Designing a minibinder for a PilZ domain-containing protein

A lone phenylalanine sits among the leucines, tyrosines and charged side chains of a largely helical site on the target, a PilZ domain-containing protein from Legionellaceae. The binder has 63 residues. All structures and binding outcomes here are computed predictions, untested by experiment.

Target sequence: MTMPVHERRQHFRIDDHIYFDYRILAPGEFCSDIEITNQLLGENGQKYMEAAQYFQGIDYELAELTQVMAVKEPALAHYLNLLNAKIDYLSRQMLMSSKVQLRKVNISLGGMAFKTMEQIREKTNLKIILYTKPKMIPIIVDAVVVYSQYQSETHYRTAVAFCNLTSEQEQLLSQHILQAQIKSRAD

Starting binder: GKREAERAVRDGRDAILERHSAIIRSRKRHGEGEKEYLIDTVRQMLNLLAAKLDYLVDVAYPN

Predicted starting complex, target first:
């Protein structure tokens, strides 16, 4: 029995480096978004999550005003966008957790694969925090292990499928993947 | 530390607000009717940028 066509189309994948971390959940274990944020990112993690959400609302309004301004004053609109980018940079420097490391991944809208130091049993639930480019907006996703295969020298390639992504999370992931594709083609 | 970071954020905010003021003064001097609409748009954008900076100060360094 072959996989459905739409399932194969949802598996477009890219190689990338992203900031993420995860927690393995015991069978039946529940872990709230607040709990996982505190565990993986520490005290400033929740503050950054909240700032990122607040900034998304403001940045939506700024984007509309930028379109208005750019009609007659494109250089000024660009200048103000650069100031906004500097504020976003400050928020990352002040609040983004240094506990989360940049790691190599293979990622798609349907899931991700990465190296682990241990084998994680198929169907094990994970809770993952990952930062989407370009603005480093964190999302918290539920995932389930599809496979965890020995590679070499005590490393495993662990692949997970994302569960129940919200429309907002899908949009952020789609933008991340699109930007990575554009950057790869420009190289 | 904390005090240096707060000063840097405040200084950045003040620089943005001063540039906003200078832009507004220049546009008013040219006296163009359509420019009031554009000036209002700039004011809104700068107020939003200032709100983001104020948020960072309040969240990162509560008094």
């Amino acid at each position: 029995m072959t996989m459905p066509v739409h399932e194969r189309r949802q598996h477009f994948r890219i190689d990338d480096h992203i900031y993420f971390d995860y927690r393995i959940l015991a069978p039946g274990e529940f872990c709230s978004d607040i709990e996982i944020t505190n565990q993986l990112l520490g005290e400033n993690g929740q503050k950054y999550m909240e700032a990122a959400q607040y900034f998304q609302g403001i940045d939506y309004e700024l984007a509309e005003l930028t379109q208005v301004m750019a009609v007659k004053e494109p250089a000024l609109a660009h200048y103000l966008n650069l100031l906004n980018a500097k504020i976003d940079y400050l928020s990352r420097q002040m609040l983004m957790s240094s506990k989360v490391q940049l790691r190599k991944v293979n990622i798609s809208l349907g899931g991700m694969a990465f190296k682990t130091m241990e084998q994680i049993r198929e169907k094990t639930n994970l809770k993952i925090i990952l930062y989407t480019k370009p603005k480093m907006i964190p999302i918290i996703v539920d995932a389930v292990v599809v496979y965890s295969q020995y590679q070499s020298e005590t490393h495993y390639r662990t692949a997970v499928a994302f569960c129940n992504l919200t429309s907002e999370q899908e949009q952020l992931l789609s933008q991340h993947i699109l930007q990575a594709q554009i950057k790869s083609r420009a190289d | 530390g904390k005090r240096e970071a707060e000063r840097a954020v405040r200084d950045g905010r003040d620089a943005i607000l001063e540039r906003h003021s200078a832009i507004i003064r220049s546009r008013k001097r040219h006296g163009e009717g359509e420019k009031e609409y554009l000036i209002d748009t700039v004011r809104q954008m700068l107020n939003l940028l200032a709100a983001k900076l104020d948020y960072l100060v309040d969240v990162a360094y509560p008094n």

Each trial mutates the current lead, initially the starting binder, and is compared with it. Mutations are carried forward only where stated.

Trial 1. How would binding shift with p.Leu38Phe and p.Leu56Phe? Binder Leu38 touches target Lys72, and binder Leu56 nestles among target Phe55, Leu90, Ser91 and Met94.

Result: It is predicted to weaken. No reliable pose emerges, so the new contacts are unknown, but either ring may be too bulky for a space that fits leucine.

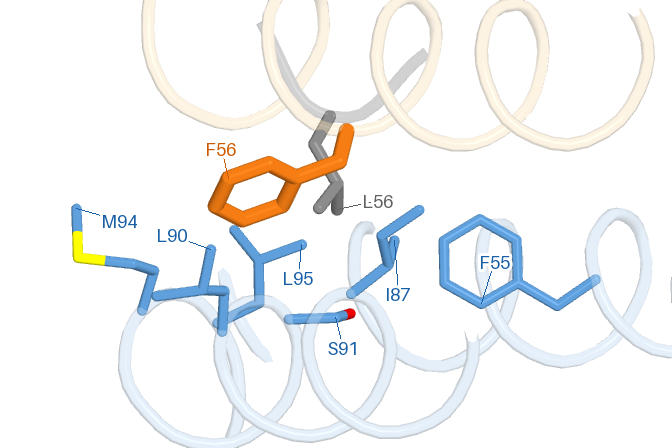
The p.Leu56Phe site, with the old side chain gray, the new one orange, and target residues including Phe55, Leu90 and Met94 blue. Here and below, any dashes link polar atoms that lie close in one sampled model; only those that persist from model to model count as bonds in the text.

Trial 2. Do p.Leu46Pro and p.Leu56Met weaken or strengthen association? Binder Leu46 grazes target Leu80, while binder Leu56 occupies the patch around target Met94.

Result: They greatly weaken predicted association, leaving the binder's placement uncertain. Proline lacks a backbone amide hydrogen and may distort the binder's second helix, though methionine could contribute.

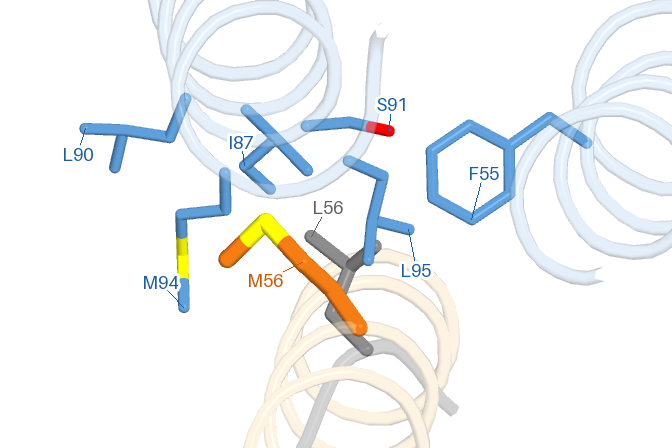
The p.Leu56Met mutation beside target Phe55, Leu90 and Met94.

Trial 3. Do p.Met45Trp, p.Lys52Phe and p.Tyr55Trp disrupt association? Binder Met45 contacts target Leu62, Leu65, Thr66 and Leu80, and binder Tyr55 meets target Ala51 and Tyr54. Binder Lys52 lies against target Phe55, Ile58 and Ile87, forming salt bridges to Asp59 and Asp88 and a hydrogen bond to Asn84.

Result: Yes, modelled association is severely disrupted, with no dependable pose. Phenylalanine cannot replace lysine's polar bonds, and the tryptophans may crowd the interface.

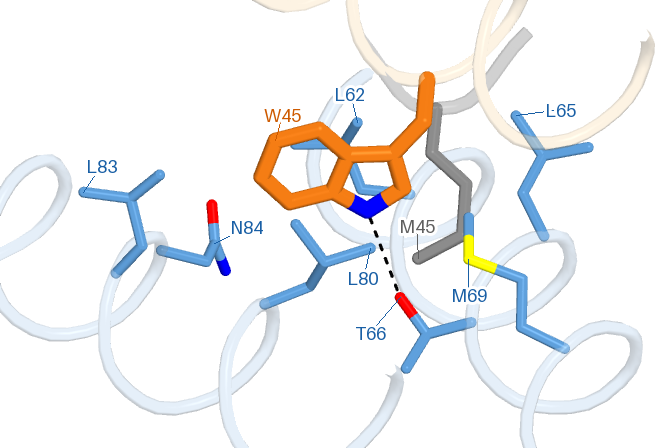
The p.Met45Trp mutation among target Leu62, Leu65, Thr66 and Leu80.

Trial 4. What happens to binding with p.Arg19Glu and p.Ile23Val? Both positions lie in the binder's first helix, without lasting target contact.

Result: Predicted binding hardly shifts. Binder Glu19 now touches target Tyr79, and binder Leu38 and Met45 reach target Met69, but the added contacts bring no evident benefit.

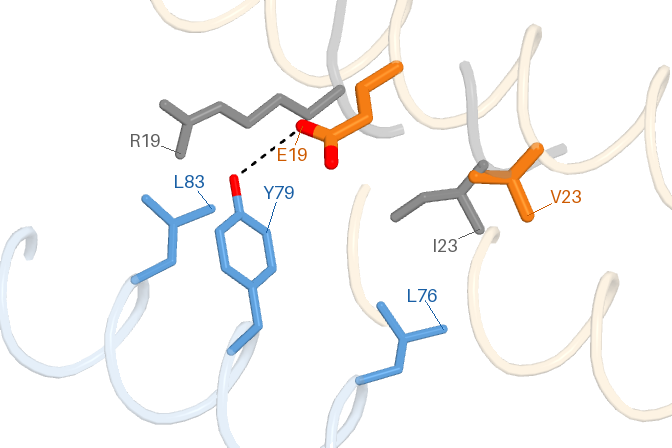
The p.Arg19Glu and p.Ile23Val mutations with target Leu76, Tyr79 and Leu83.

Trial 5. Is association weaker or stronger with p.Lys52Ile, p.Tyr55Met and p.Leu56Ile? The original residues respectively bridge target Asp59 and Asp88, lean on target Tyr54, and touch target Met94.

Result: It is computed to be far weaker, and the binder cannot be placed with confidence. Losing lysine's charge is a plausible cause, although the three effects cannot be separated.

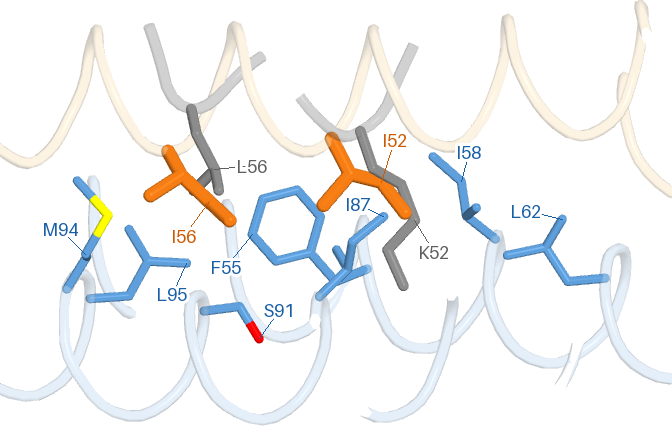
The p.Lys52Ile and p.Leu56Ile mutations with target Phe55, Ile58, Ile87 and Met94.

Trial 6. Do p.Gln44Val and p.Leu56Phe disrupt association? Binder Gln44 rests on target Leu65, and binder Leu56 on the patch around target Leu90.

Result: Yes, predicted association suffers, and the new contacts are unresolved. The phenylalanine shared with trial 1 suggests crowding at binder position 56, though neither trial isolates it.

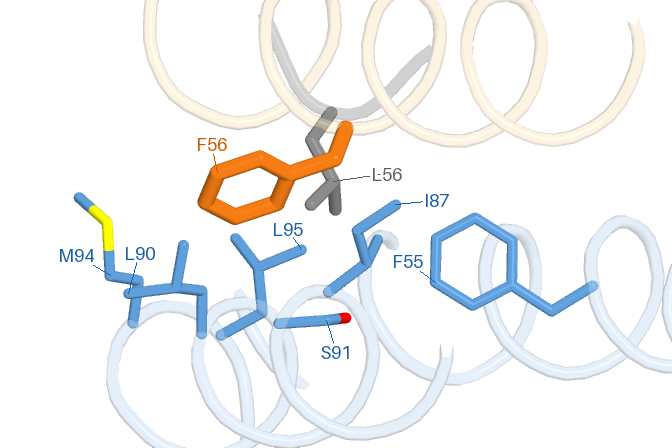
The p.Leu56Phe mutation near target Leu90, Ser91 and Met94.

Trial 7. How would binding respond to p.Lys52Leu and p.Val59Met? Binder Lys52 pairs with the target aspartates, and binder Val59 touches target Lys47 and Leu95.

Result: It is expected to weaken sharply, with no trustworthy pose. Leucine can mimic lysine's hydrocarbon stem but would presumably leave the aspartates without their charged partner.

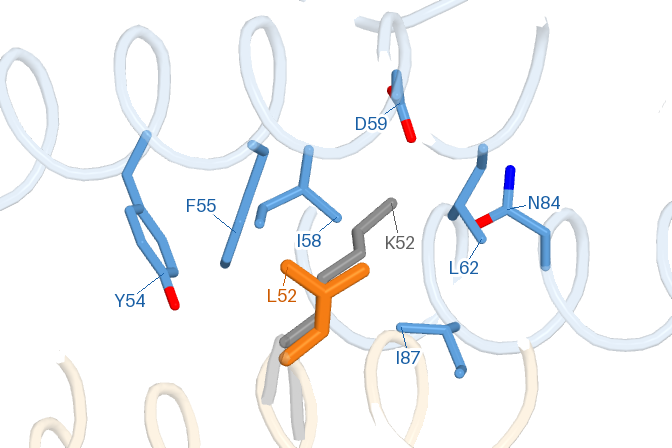
The p.Lys52Leu mutation with target Phe55, Asp59, Asn84 and Ile87.

Trial 8. Do p.Ala51Gln and p.Leu53Ala loosen or tighten association? Binder Ala51 just brushes target Tyr54 and Ile58, while binder Leu53 contacts target Ile87.

Result: They loosen it in the prediction, and the pose is uncertain. Alanine may remove useful hydrophobic packing, or glutamine may fit poorly where a methyl group sat.

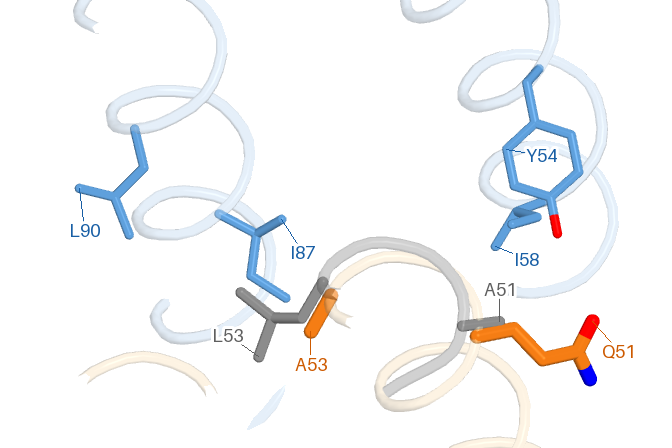
The p.Ala51Gln and p.Leu53Ala mutations with target Tyr54, Ile58, Ile87 and Leu90.

Trial 9. Do p.Thr41Val and p.Tyr55Phe disrupt association? Binder Thr41 lies against target Leu65 and Met69, and binder Tyr55 against target Ala51 and Tyr54.

Result: No, predicted association improves, and both mutations enter the current lead. Binder Val41 keeps threonine's partners, while binder Phe55 keeps tyrosine's and adds target Glu50. Each mutation removes a hydroxyl while roughly preserving shape, which probably makes burial cheaper. Either could supply the gain.

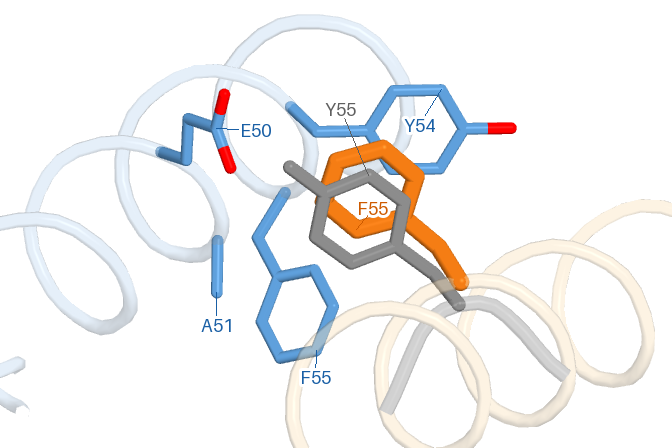
The p.Tyr55Phe mutation beside target Glu50, Ala51, Tyr54 and Phe55.

Trial 10. How would binding shift with p.Asp14Asn and p.Ala22Glu? Neither first-helix position steadily touches the target.

Result: It is predicted to stay about level. The new side chains also make no lasting target contact, which probably explains the indifference.

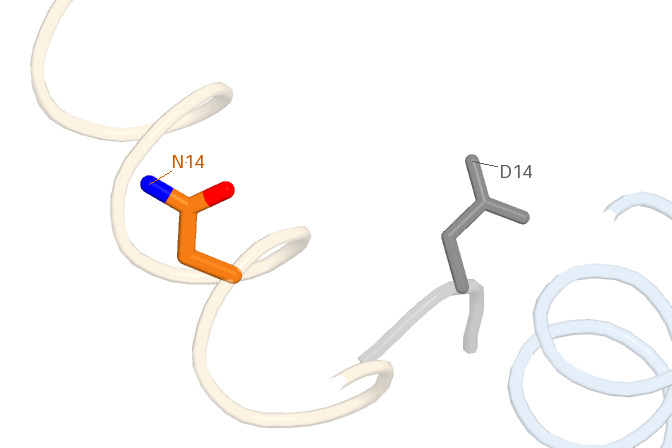
The p.Asp14Asn mutation, with the old binder overlaid on the new pose and no target residue near enough to draw.

Trial 11. Do p.Leu48Ile and p.Lys52Arg weaken or strengthen association? Binder Leu48 contacts target Ile58, Glu61 and Leu62, and binder Lys52 bonds with target Asp59, Asn84 and Asp88.

Result: They weaken modelled association drastically, yielding no credible pose. Charge and hydrophobicity are preserved, so shape probably matters: arginine's broad tip or isoleucine's branch near the backbone may not fit.

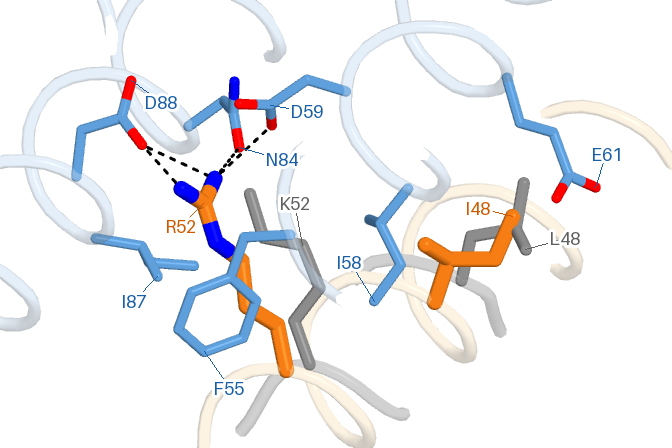
The p.Lys52Arg and p.Leu48Ile mutations with target Ile58, Asp59, Asn84 and Asp88.

Trial 12. Is association disrupted by p.Phe55Trp and p.Leu56Ala? Binder Phe55 meets target Glu50, Ala51 and Tyr54, while binder Leu56 now touches target Leu90, Ser91, Met94 and Leu95.

Result: Yes, the predicted loss is large, and the binder's position is unresolved. Tryptophan may overfill one space while alanine leaves its neighbor hollow.

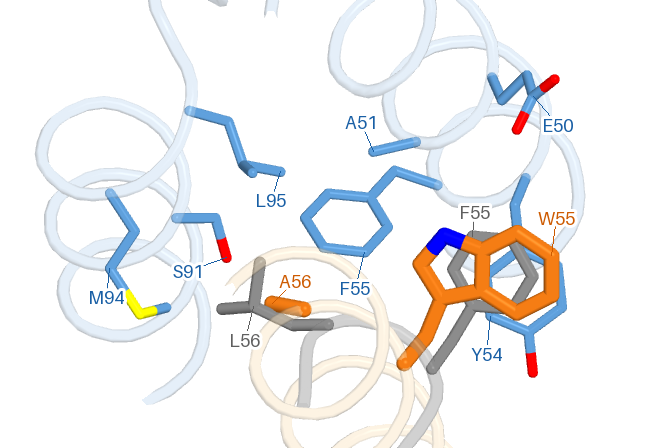
The p.Leu56Ala and p.Phe55Trp mutations with target Ala51, Tyr54, Ser91 and Met94.

Trial 13. What would p.Arg27Leu and p.Glu34Ala do to binding? Arg27, in the binder's loop, has no steady target partner, while binder Glu34 forms a salt bridge with target Lys72.

Result: Predicted binding falls steeply. Neither new residue holds a target contact, although binder Val9 gains target Met94 and binder Leu46 gains target Leu80. The lost salt bridge may matter, but so may the altered loop.

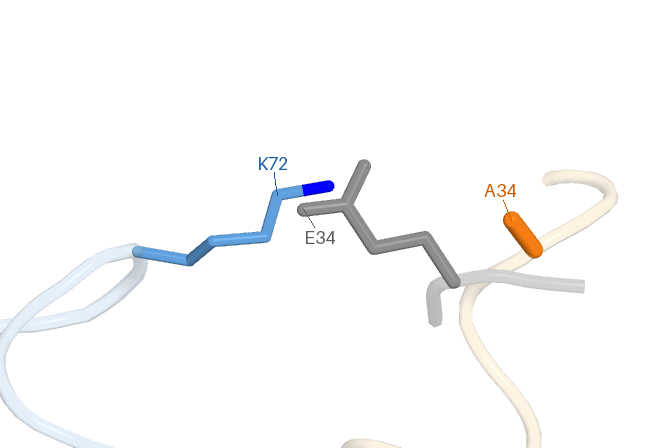
The p.Glu34Ala mutation with target Lys72.

Trial 14. Is association weaker or stronger with p.Leu48Thr, p.Leu53Ile and p.Leu56Ile? These binder leucines sit against target Leu62, Ile87 and Met94, respectively.

Result: It is predicted to be much weaker, with no settled pose. All three replacements branch at the beta carbon, which may both destabilize the helix and spoil its packing.

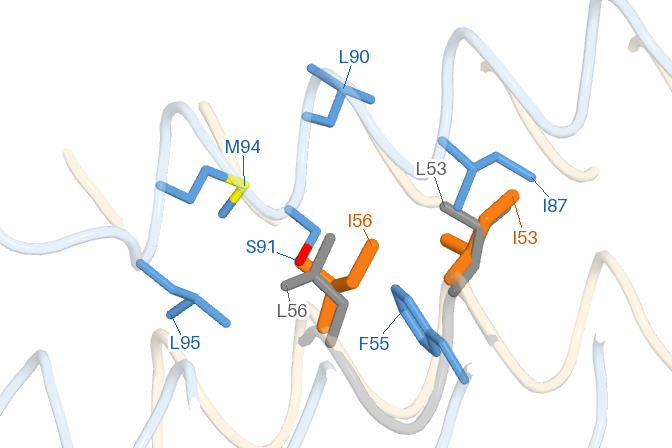
The p.Leu56Ile and p.Leu53Ile mutations with target Ile87, Leu90 and Met94.

Trial 15. Do p.Asp14Asn, p.His20Leu and p.Lys28Asp disrupt association? Binder Asp14 and His20 lie in the first helix and Lys28 in the loop, all without lasting target contact.

Result: No, modelled association is greatly promoted, and all three join the current lead. Binder Leu20 settles against target Tyr79 and Leu80, while the other new residues stay unengaged. Binder Ile23 and Ile24 now reach target Leu76, and binder Arg27 meets target Glu73. At the far end, binder Leu56, Val59 and Tyr61 lose target Leu95, Lys47 and Met94, respectively. The new leucine plausibly draws the first helix onto a hydrophobic patch, though it is not tested alone.

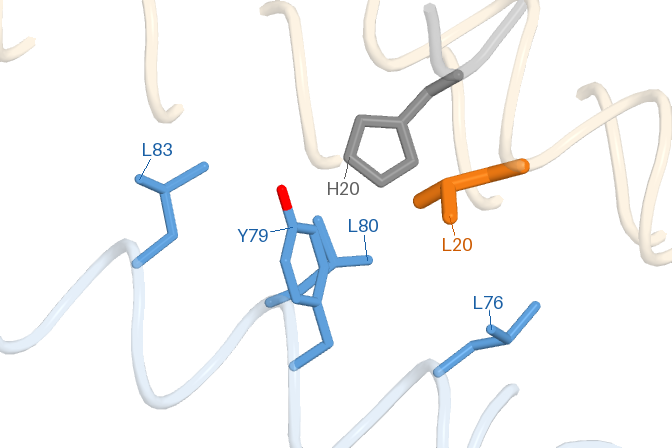
The p.His20Leu mutation with target Leu76, Tyr79, Leu80 and Leu83.

Trial 16. How would binding change with p.Ile23Lys and p.Glu34His? Binder Ile23 touches target Leu76, and binder Glu34 pairs with target Lys72.

Result: Little change is predicted. The new residues only skim those partners, and binder Arg29 loses its bonds to target Glu73 and the Lys72 backbone. The Glu34 salt bridge thus seems dispensable in this lead, which cautions against blaming it alone for trial 13.

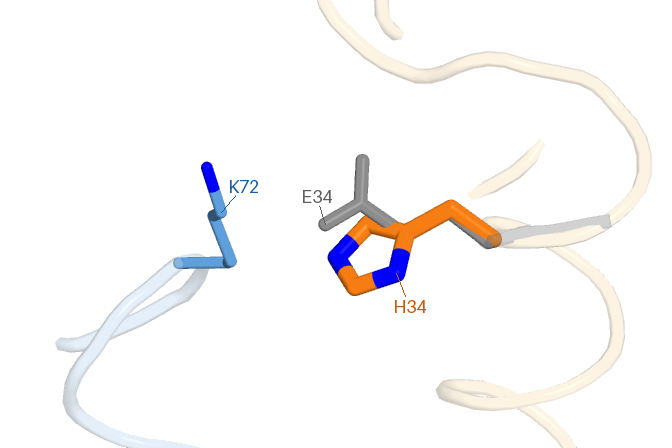
The p.Glu34His mutation with target Lys72.

Trial 17. Do p.Ile23Val, p.Leu38Ala and p.Gln44Met weaken or strengthen association? Binder Ile23 contacts target Leu76, binder Leu38 target Met69 and Lys72, and binder Gln44 target Leu65.

Result: They are predicted to do neither. Binder Val23 and Met44 keep those contacts, but Ala38 scarcely reaches target Met69, and binder Arg27 and Arg29 lose contacts around target Glu73. The contacts do not explain why these losses cost so little.

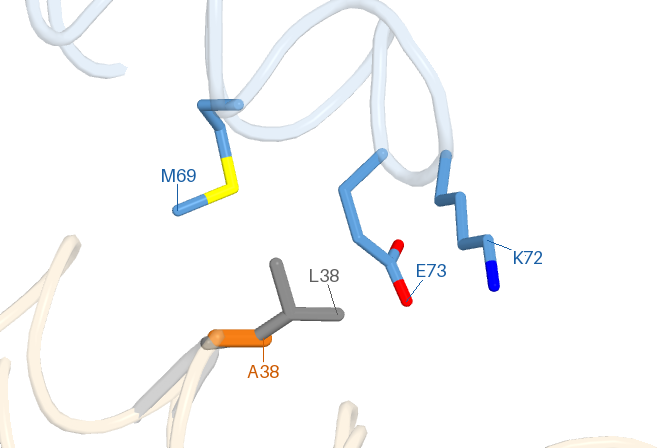
The p.Leu38Ala mutation with target Met69, Lys72 and Glu73.

The best design comes from trial 15 and carries p.Asp14Asn, p.His20Leu, p.Lys28Asp, p.Thr41Val and p.Tyr55Phe. Its interface is confidently modelled, and its predicted binding is far better than that of the starting binder.

Final binder: GKREAERAVRDGRNAILERLSAIIRSRDRHGEGEKEYLIDVVRQMLNLLAAKLDFLVDVAYPN

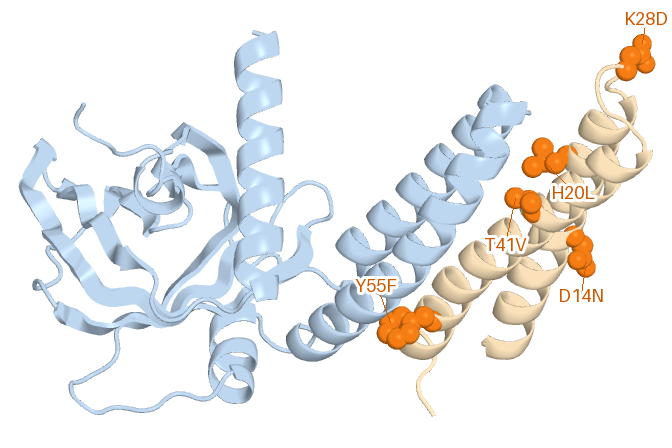
The final complex, with the target pale blue, the binder pale orange, and side chains that differ from the start as orange spheres.

The predictions favor a closely fitted hydrophobic stripe along the binder's second helix, made of Val41, Met45, Leu48, Leu49, Leu53, Phe55 and Leu56. Within it, they favor Lys52, whose stem lies on nonpolar residues while its tip reaches target Asp59, Asn84 and Asp88. Every trial replacing binder Lys52 or Leu56 fares worse, though always alongside other mutations. The favored design also engages its first helix, with Leu20 against target Tyr79 and Leu80.

Binder position 23 appears tolerant, as do Ala38 and Met44 in the final background. The predictions argue against larger rings or proline along the stripe, against swapping its leucines for small or beta-branched residues, and against losing the charges of binder Arg27 and Glu34 together.